Q: What is the target, and where is its site?

A: It is a bacterial RNA polymerase sigma factor, possibly a single domain. The site is mostly helical, with hydrophobic side chains amid charged, largely basic ones. All structures and binding effects here are computed, and none has been tested experimentally.

Q: The target sequence is MASDFGCPDQITTLGETEEVLFKSLKKLKRPYQDVIILRKIKDLTIKETAEILGWKESKVKTTLFRGLDALRKQMEKEGYVNEKR

The starting binder, our first template, is SSRREYERIAAEIEALREIARDVFDDDPSSPELRRALRELRRAMSRRYTTVEEARALLREERRLARRYLRLLDERDARGEAAQ

Predicted structure:
Amino acid sequence: MASDFGCPDQITTLGETEEVLFKSLKKLKRPYQDVIILRKIKDLTIKETAEILGWKESKVKTTLFRGLDALRKQMEKEGYVNEKR
Amino acid sequence: SSRREYERIAAEIEALREIARDVFDDDPSSPELRRALRELRRAMSRRYTTVEEARALLREERRLARRYLRLLDERDARGEAAQ
């Protein structure tokens, strides 16, 4: 049993996943980066995000939907594999 | 295998639904947008159990989401000050 080295993918996954996430995020267009950071990393609401960016809420929604899909695709290019993806 | 393909497609469906729920949670301002969102939400509530059903559903949900986004872009381009 010890020989299988079921080395915790968790440790590798945590560090590598965060690295892939930020590497992928930096490759997106700047508006996608901004809206994703505010909404998903800083956990602001759509309304709060719109206020900070000076956008209508509809623009935040459009940009966020496209940005999150783009982020997911970019992470796949960087080798990220999520069981629920 | 067909199980692996099913799981891959299901993951795409659930990712799309999660994003749409997070982003499109409000009542849109125009009748065209409301109809498009209703159609998307109806599709997102459908069940799927086979690979064929999942493929068809993913295709439909993507099409409806792209249509909704196109309508939003068109409204913004036309005269976003009115709403």

How do they meet?

A: In the model, binder Ile19, Val23, Phe24, Ala65 and Leu69 gather around target Phe65, with salt bridges nearby. Each candidate is compared with the template, the best design so far.

Q: How is Glu12Ala+Ile19Ala+Pro28Asp predicted to fare against the template?

A: About equally. In the binder's first helix, Ala12 gives up a salt bridge to target Arg72, while Ala19 still touches target Phe65 and Leu68. Loop position 28 makes no steady contact either way, and binder Asp26 loses its bridge to target Lys61. The contacts don't explain why these losses are tolerated.

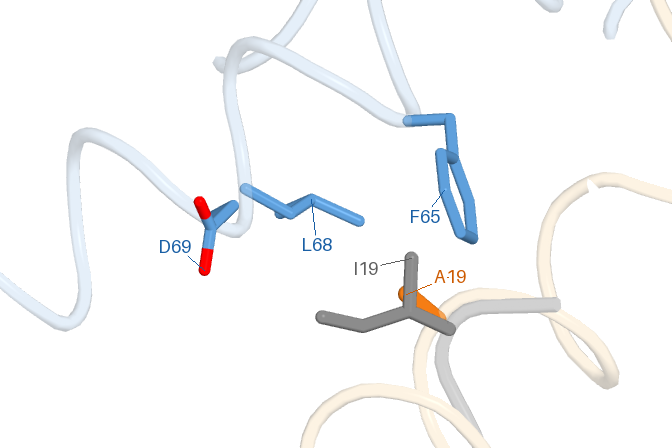
Ile19Ala near target Phe65, Leu68 and Asp69, with the old side chain gray, the new one orange and target residues blue. The close-ups each come from a single predicted structure, whose polar contacts are dashed; some don't hold up in repeat predictions, and the text doesn't count them.

Q: In what direction, if any, would Ala11Trp move binding?

A: Downward, by prediction. Neither side chain at this first-helix position holds a steady target contact, but the binder's pose shifts, perhaps to accommodate the bulky ring.

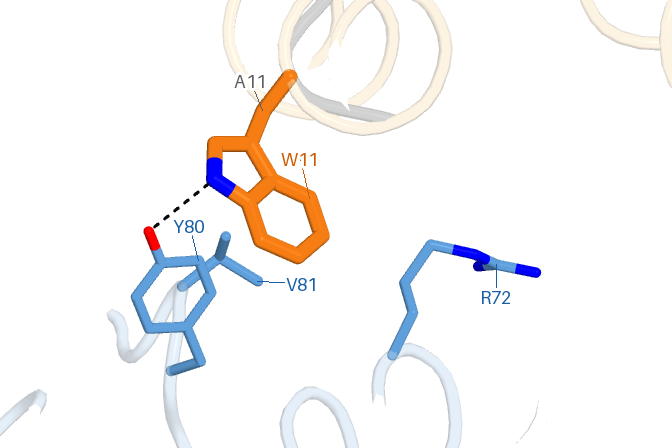
Ala11Trp near target Arg72, Tyr80 and Val81, with the old binder laid onto the new pose.

Q: What happens to binding with Ala11Tyr+Asp22Trp+Phe24Tyr?

A: It is predicted to deteriorate sharply, and no reliable pose emerges. Binder Asp22 had paired with target Arg39 and Lys40, and loop residue Phe24 lay against target Phe65. Three larger side chains may crowd the interface, but their effects can't be separated.

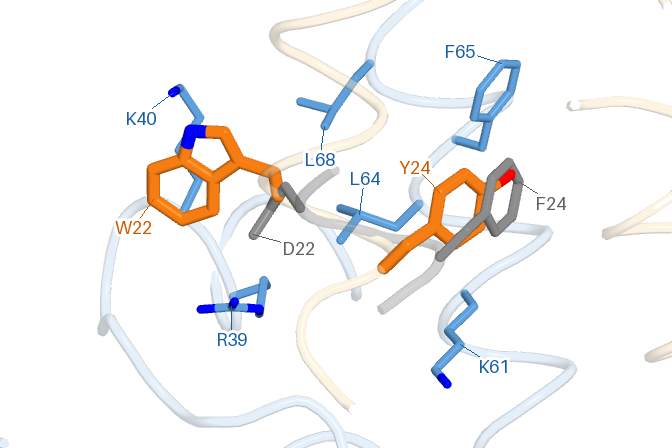
Asp22Trp and Phe24Tyr near target Arg39, Lys40 and Phe65.

Q: Is the Asp22Ala candidate predicted to bind more strongly?

A: Yes, and it becomes the template. The salt bridges to target Arg39 and Lys40 disappear, leaving alanine just grazing Arg39, while binder Leu72 gains contact with target Thr62. Exposed salt bridges often contribute little, and a small, helix-favoring residue may let the binder settle better.

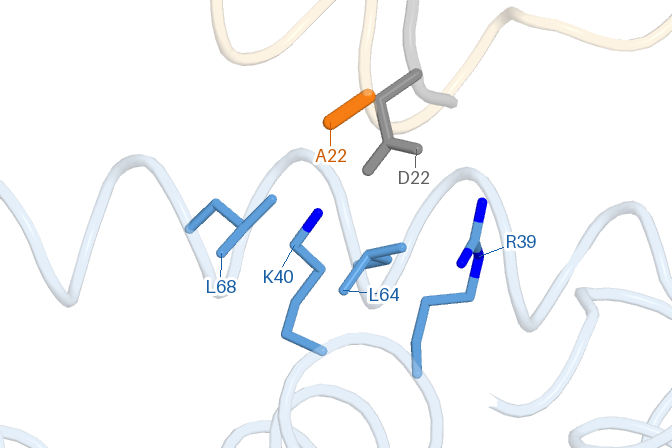
Asp22Ala near target Arg39, Lys40, Leu64 and Leu68.

Q: Does Val23Ile represent an improvement?

A: No, a large predicted regression, with no dependable pose. Binder Val23, at the end of the first helix, nestles against target Lys61, Leu64 and Phe65. That space may be too snug to take an extra carbon comfortably.

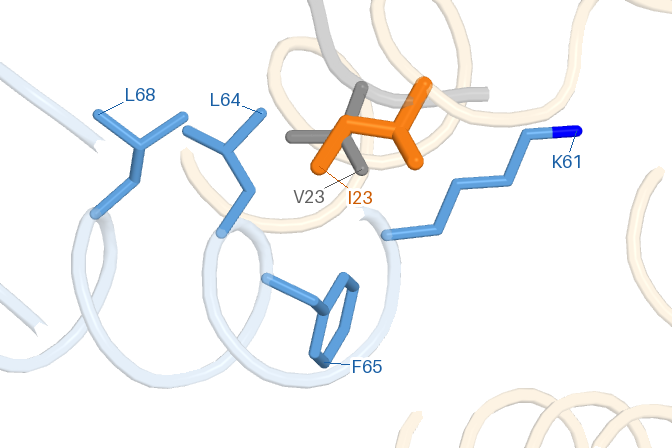
Val23Ile near target Lys61, Leu64 and Phe65.

Q: How does Glu7Ala+Ile19Leu+Glu80His fare?

A: Far worse in the prediction, which cannot place the binder confidently. Binder Glu7 had no steady partner, Glu80 brushed target Lys56 and Lys59, and Ile19 rested on target Phe65, Leu68 and Asp69. Altered branching at that central position could matter, as could losing two negative charges against a basic site.

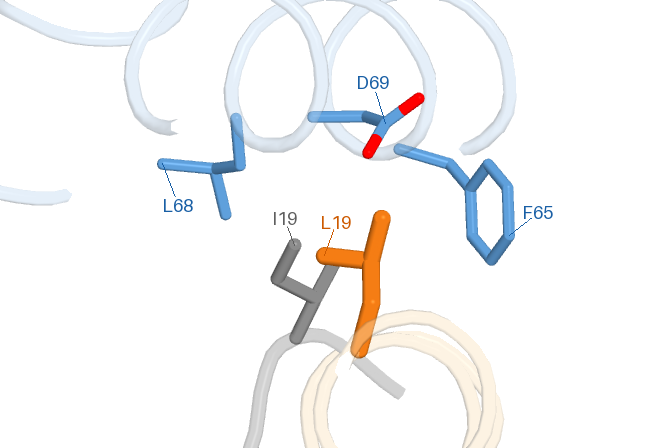
Ile19Leu near target Phe65, Leu68 and Asp69.

Q: Which way would Ile19Met move binding?

A: Downward, according to the model. Methionine meets the same target residues, Phe65, Leu68 and Asp69, so the contacts don't account for the drop.

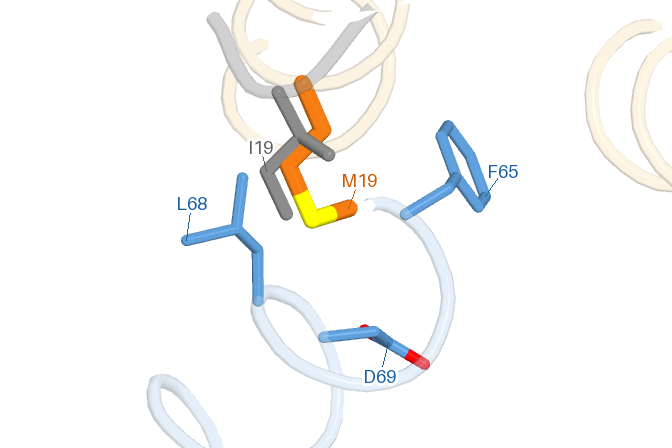
Ile19Met near target Phe65, Leu68 and Asp69.

Q: What happens when the binder carries Glu7Arg?

A: Predicted binding deteriorates. This first-helix position makes no steady target contact before or after, and binder Ala65 actually gains one with target Phe65, leaving the decline unexplained.

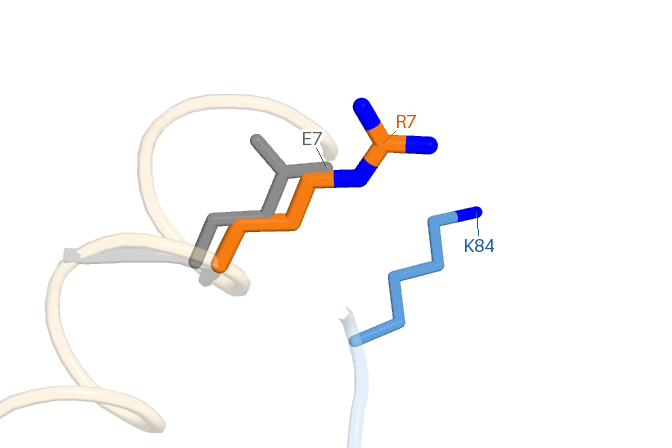
Glu7Arg near target Lys84, with the old binder laid onto the new pose.

Q: Is Ile19Met+Leu57Ala+Asp76Thr expected to bind more strongly?

A: Yes, and all three carry into the template. In the binder's third helix, Asp76 merely lay against target Lys59; Thr76 keeps that contact and hydrogen-bonds to target Ser58 and the Lys59 backbone. Binder Met19 keeps isoleucine's partners, position 57 stays off the interface, and binder Leu16 now reaches target Phe65. Since Ile19Met alone was unfavorable, threonine's hydrogen bonds are a plausible source of the gain, though no candidate isolates them.

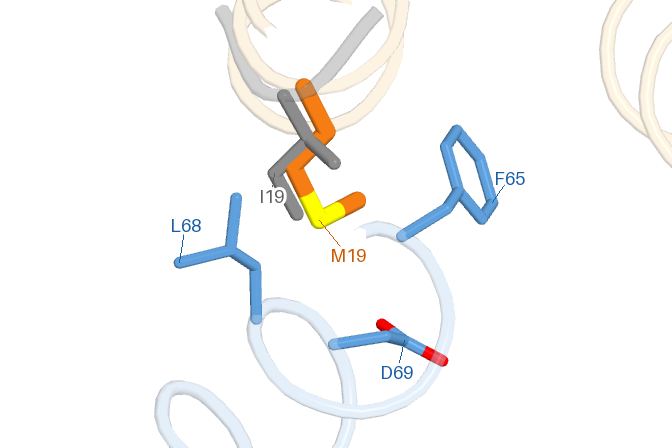
Ile19Met beside target Phe65, Leu68 and Asp69.

Q: Does Leu72Ile improve binding?

A: No, the model shows a severe regression and no trustworthy pose. Binder Leu72, in the third helix, lies against target Ser58 and Thr62. Isoleucine is the same size but branches closer to the backbone, which may spoil that fit.

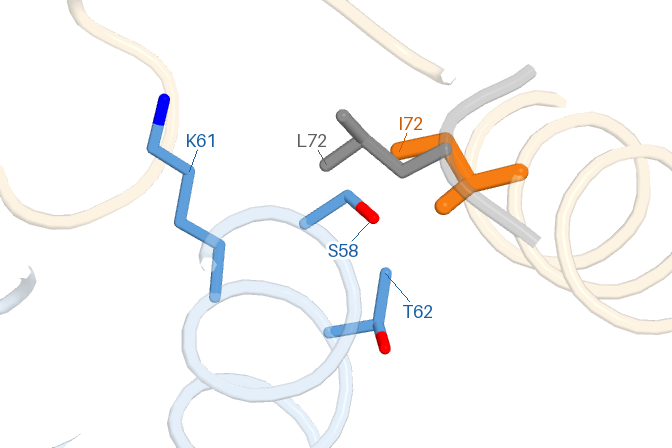
Leu72Ile near target Ser58, Lys61 and Thr62.

Q: How does Met19Ala compare with the template?

A: It is predicted to fare far worse, without a settled pose. Alanine probably covers too little of target Phe65, Leu68 and Asp69, where methionine lay. Yet Ala19 was tolerated alongside other replacements in the starting binder, so the need for bulk seems to depend on context.

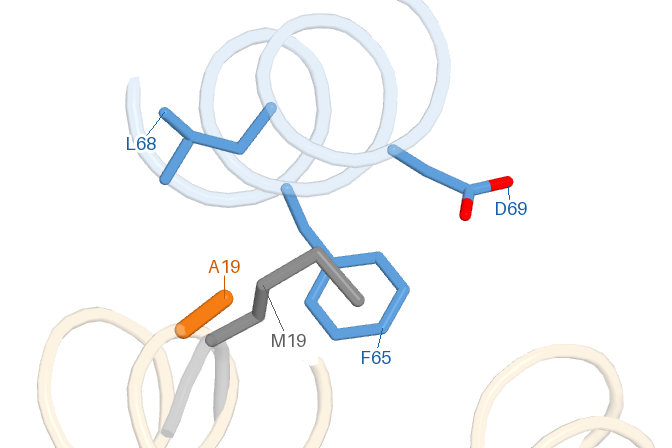
Met19Ala near target Phe65, Leu68 and Asp69.

Q: In what direction would Ala11Arg+Met19Val+Leu72Pro move binding?

A: Steeply downward in the model, with the binder's placement uncertain. Position 11 had no steady contact, but valine shortens the side chain facing target Phe65, and proline may distort the third helix beside target Ser58 and Thr62. No single replacement can be blamed.

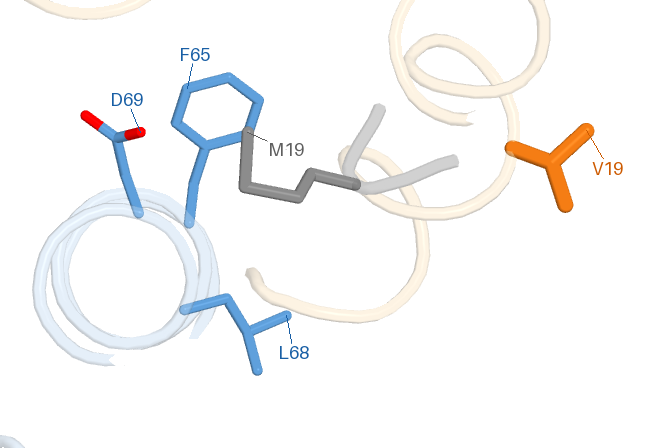
Met19Val near target Phe65, Leu68 and Asp69, with the candidate laid onto the earlier pose.

Q: What happens to binding with Glu60Leu?

A: It is predicted to improve, making this the template. Neither residue at this third-helix position steadily touches the target, so contacts offer no explanation. Leucine might stabilize the binder's own fold.

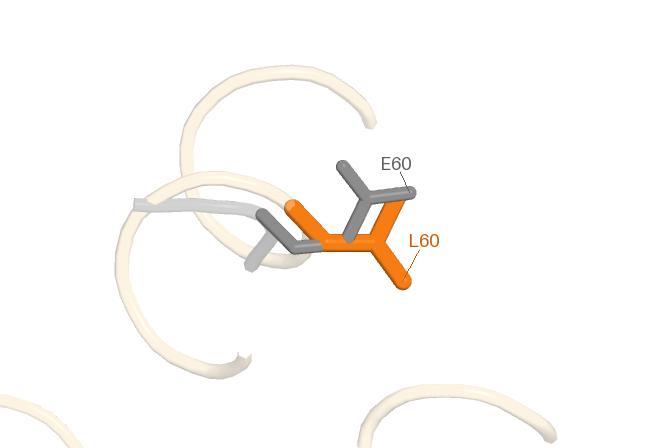
Glu60Leu, with no target residue close enough to draw.

Q: Is Ala11Gly+Arg75Ser+Gly79Asp predicted to bind more strongly?

A: No, more weakly. In the third helix, Ser75 loses arginine's light touch on target Lys56 and Ser58, while Asp79 sits against Lys56 more fully than glycine did. Gly11 has no steady target contact but could loosen the first helix, where binder Leu16 loses target Phe65.

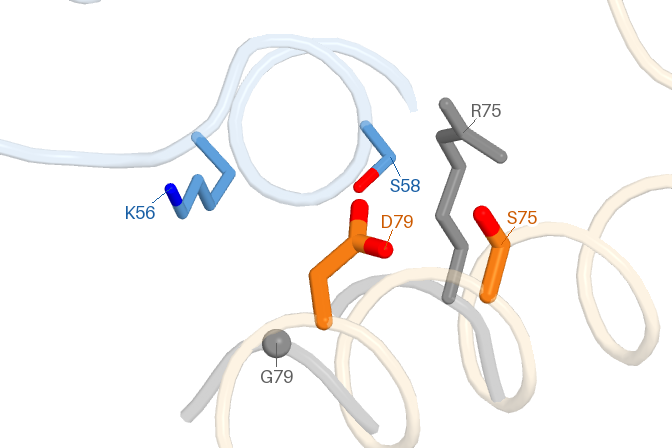
Arg75Ser and Gly79Asp near target Lys56 and Ser58.

Q: Does Val23Ile+Arg75Ser+Gly79Asp represent an improvement?

A: No, a predicted regression. Binder Ile23 keeps valine's partners, but Ser75 and Asp79 have none steadily. The third helix rearranges its contacts: binder Ala65, Leu69 and Asp73 gain target Phe65, Arg66 and Thr62 respectively, while binder Leu72 leaves target Ser58 and Thr76 loses its bond to the target's Lys59 backbone. Those losses may outweigh the gains.

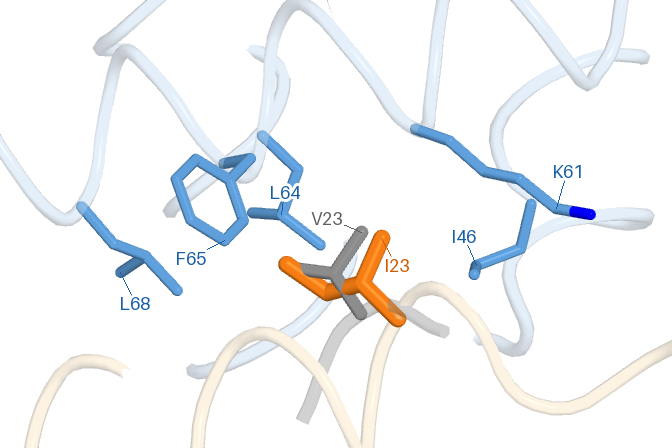
Val23Ile near target Ile46, Lys61, Leu64 and Phe65.

Q: How does Glu7Arg fare on the present template?

A: About equally, by prediction, and it is not kept. Position 7 again has no steady target contact. The earlier penalty evidently isn't a fixed property of this charge reversal.

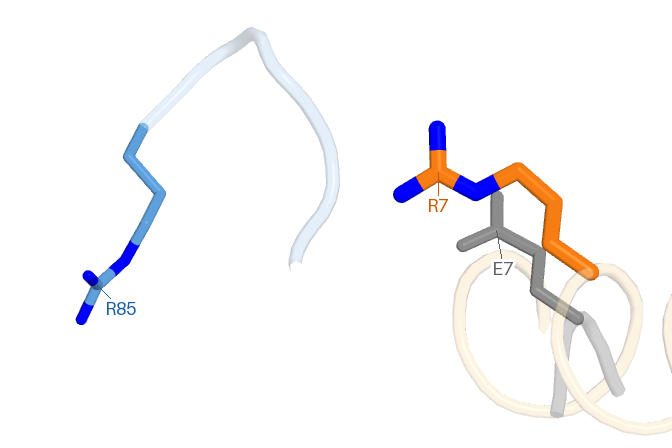
Glu7Arg near target Arg85.

Q: Which way would Val23Ile+Pro28Gly+Arg75Ser move binding?

A: Far downward in the prediction. Binder Ile23 still meets target Lys61, Leu64 and Phe65, while Gly28 and Ser75 have no steady partners. Target Lys61 swaps binder Asp26 for Asp25, and binder Leu16 loses target Phe65. New contacts from binder Leu69 to target Arg66 and binder Glu80 to target Lys59 don't compensate. A floppier loop may contribute.

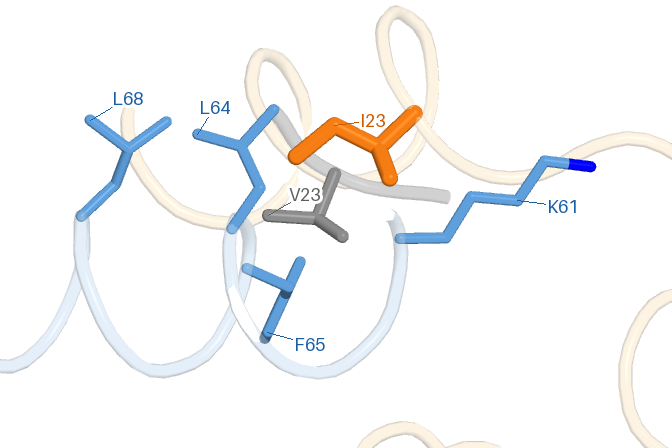
Val23Ile beside target Lys61, Leu64, Phe65 and Leu68.

Q: What happens with Glu12Ile+Arg75Leu+Glu80Asp?

A: Modelled binding deteriorates greatly, and the pose changes. Binder Ile12 cannot form the salt bridge to target Arg72 and only skims it and target Glu76. Binder Leu75 and Asp80 lose their predecessors' faint contacts around target Lys56. The bridge alone may not explain this, since a candidate carrying Glu12Ala held level.

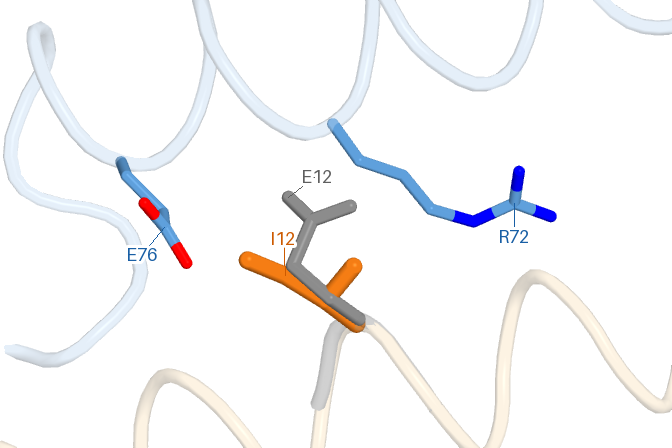
Glu12Ile near target Arg72 and Glu76, with the old binder laid onto the new pose.

Q: Is Val23Ile alone predicted to strengthen binding on this template?

A: No, it appears much weaker, again lacking a reliable pose. Isoleucine can reach target Lys61, Leu64 and Phe65 in some combinations, but every candidate carrying it falls behind, suggesting that valine fits this space better.

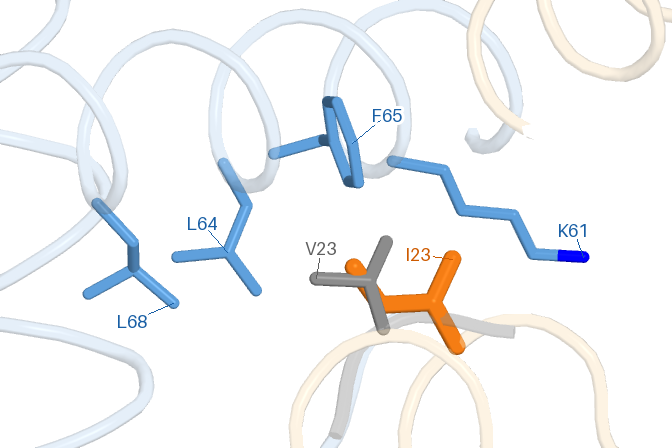
Val23Ile facing target Lys61, Leu64 and Phe65.

Q: Which design is best overall?

A: The one carrying Ile19Met+Asp22Ala+Leu57Ala+Glu60Leu+Asp76Thr. It is predicted to bind far better than the start, with a confidently modelled interface.

Its sequence is SSRREYERIAAEIEALREMARAVFDDDPSSPELRRALRELRRAMSRRYTTVEEARAALRLERRLARRYLRLLDERTARGEAAQ

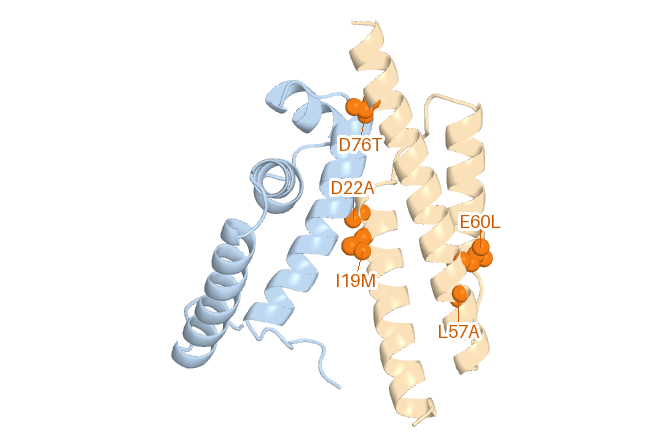
The whole final complex, target pale blue and binder pale orange, with side chains that differ from the start as orange spheres.

Q: What does this target want from a binder?

A: The predictions favor a hydrophobic cluster around target Phe65, built from binder Leu16, Met19, Val23, Phe24 and Leu69, with Leu72 against target Thr62. Shape matters: they prefer valine at 23 and leucine at 72 over isoleucine, and a substantial side chain at 19 in the later template. Alanine is favored over aspartate at 22, and leucine at 60, away from the interface.

At the rim, the best model has binder Thr76 hydrogen-bonding to target Ser58 and the Lys59 backbone, and binder Glu12, Asp26 and Asp73 pairing with target Arg72, Lys61 and Arg66 respectively. The predictions discourage tryptophan at 11 and, less certainly because those replacements came in groups, removing Arg75 or putting glycine or proline into the contacting helices.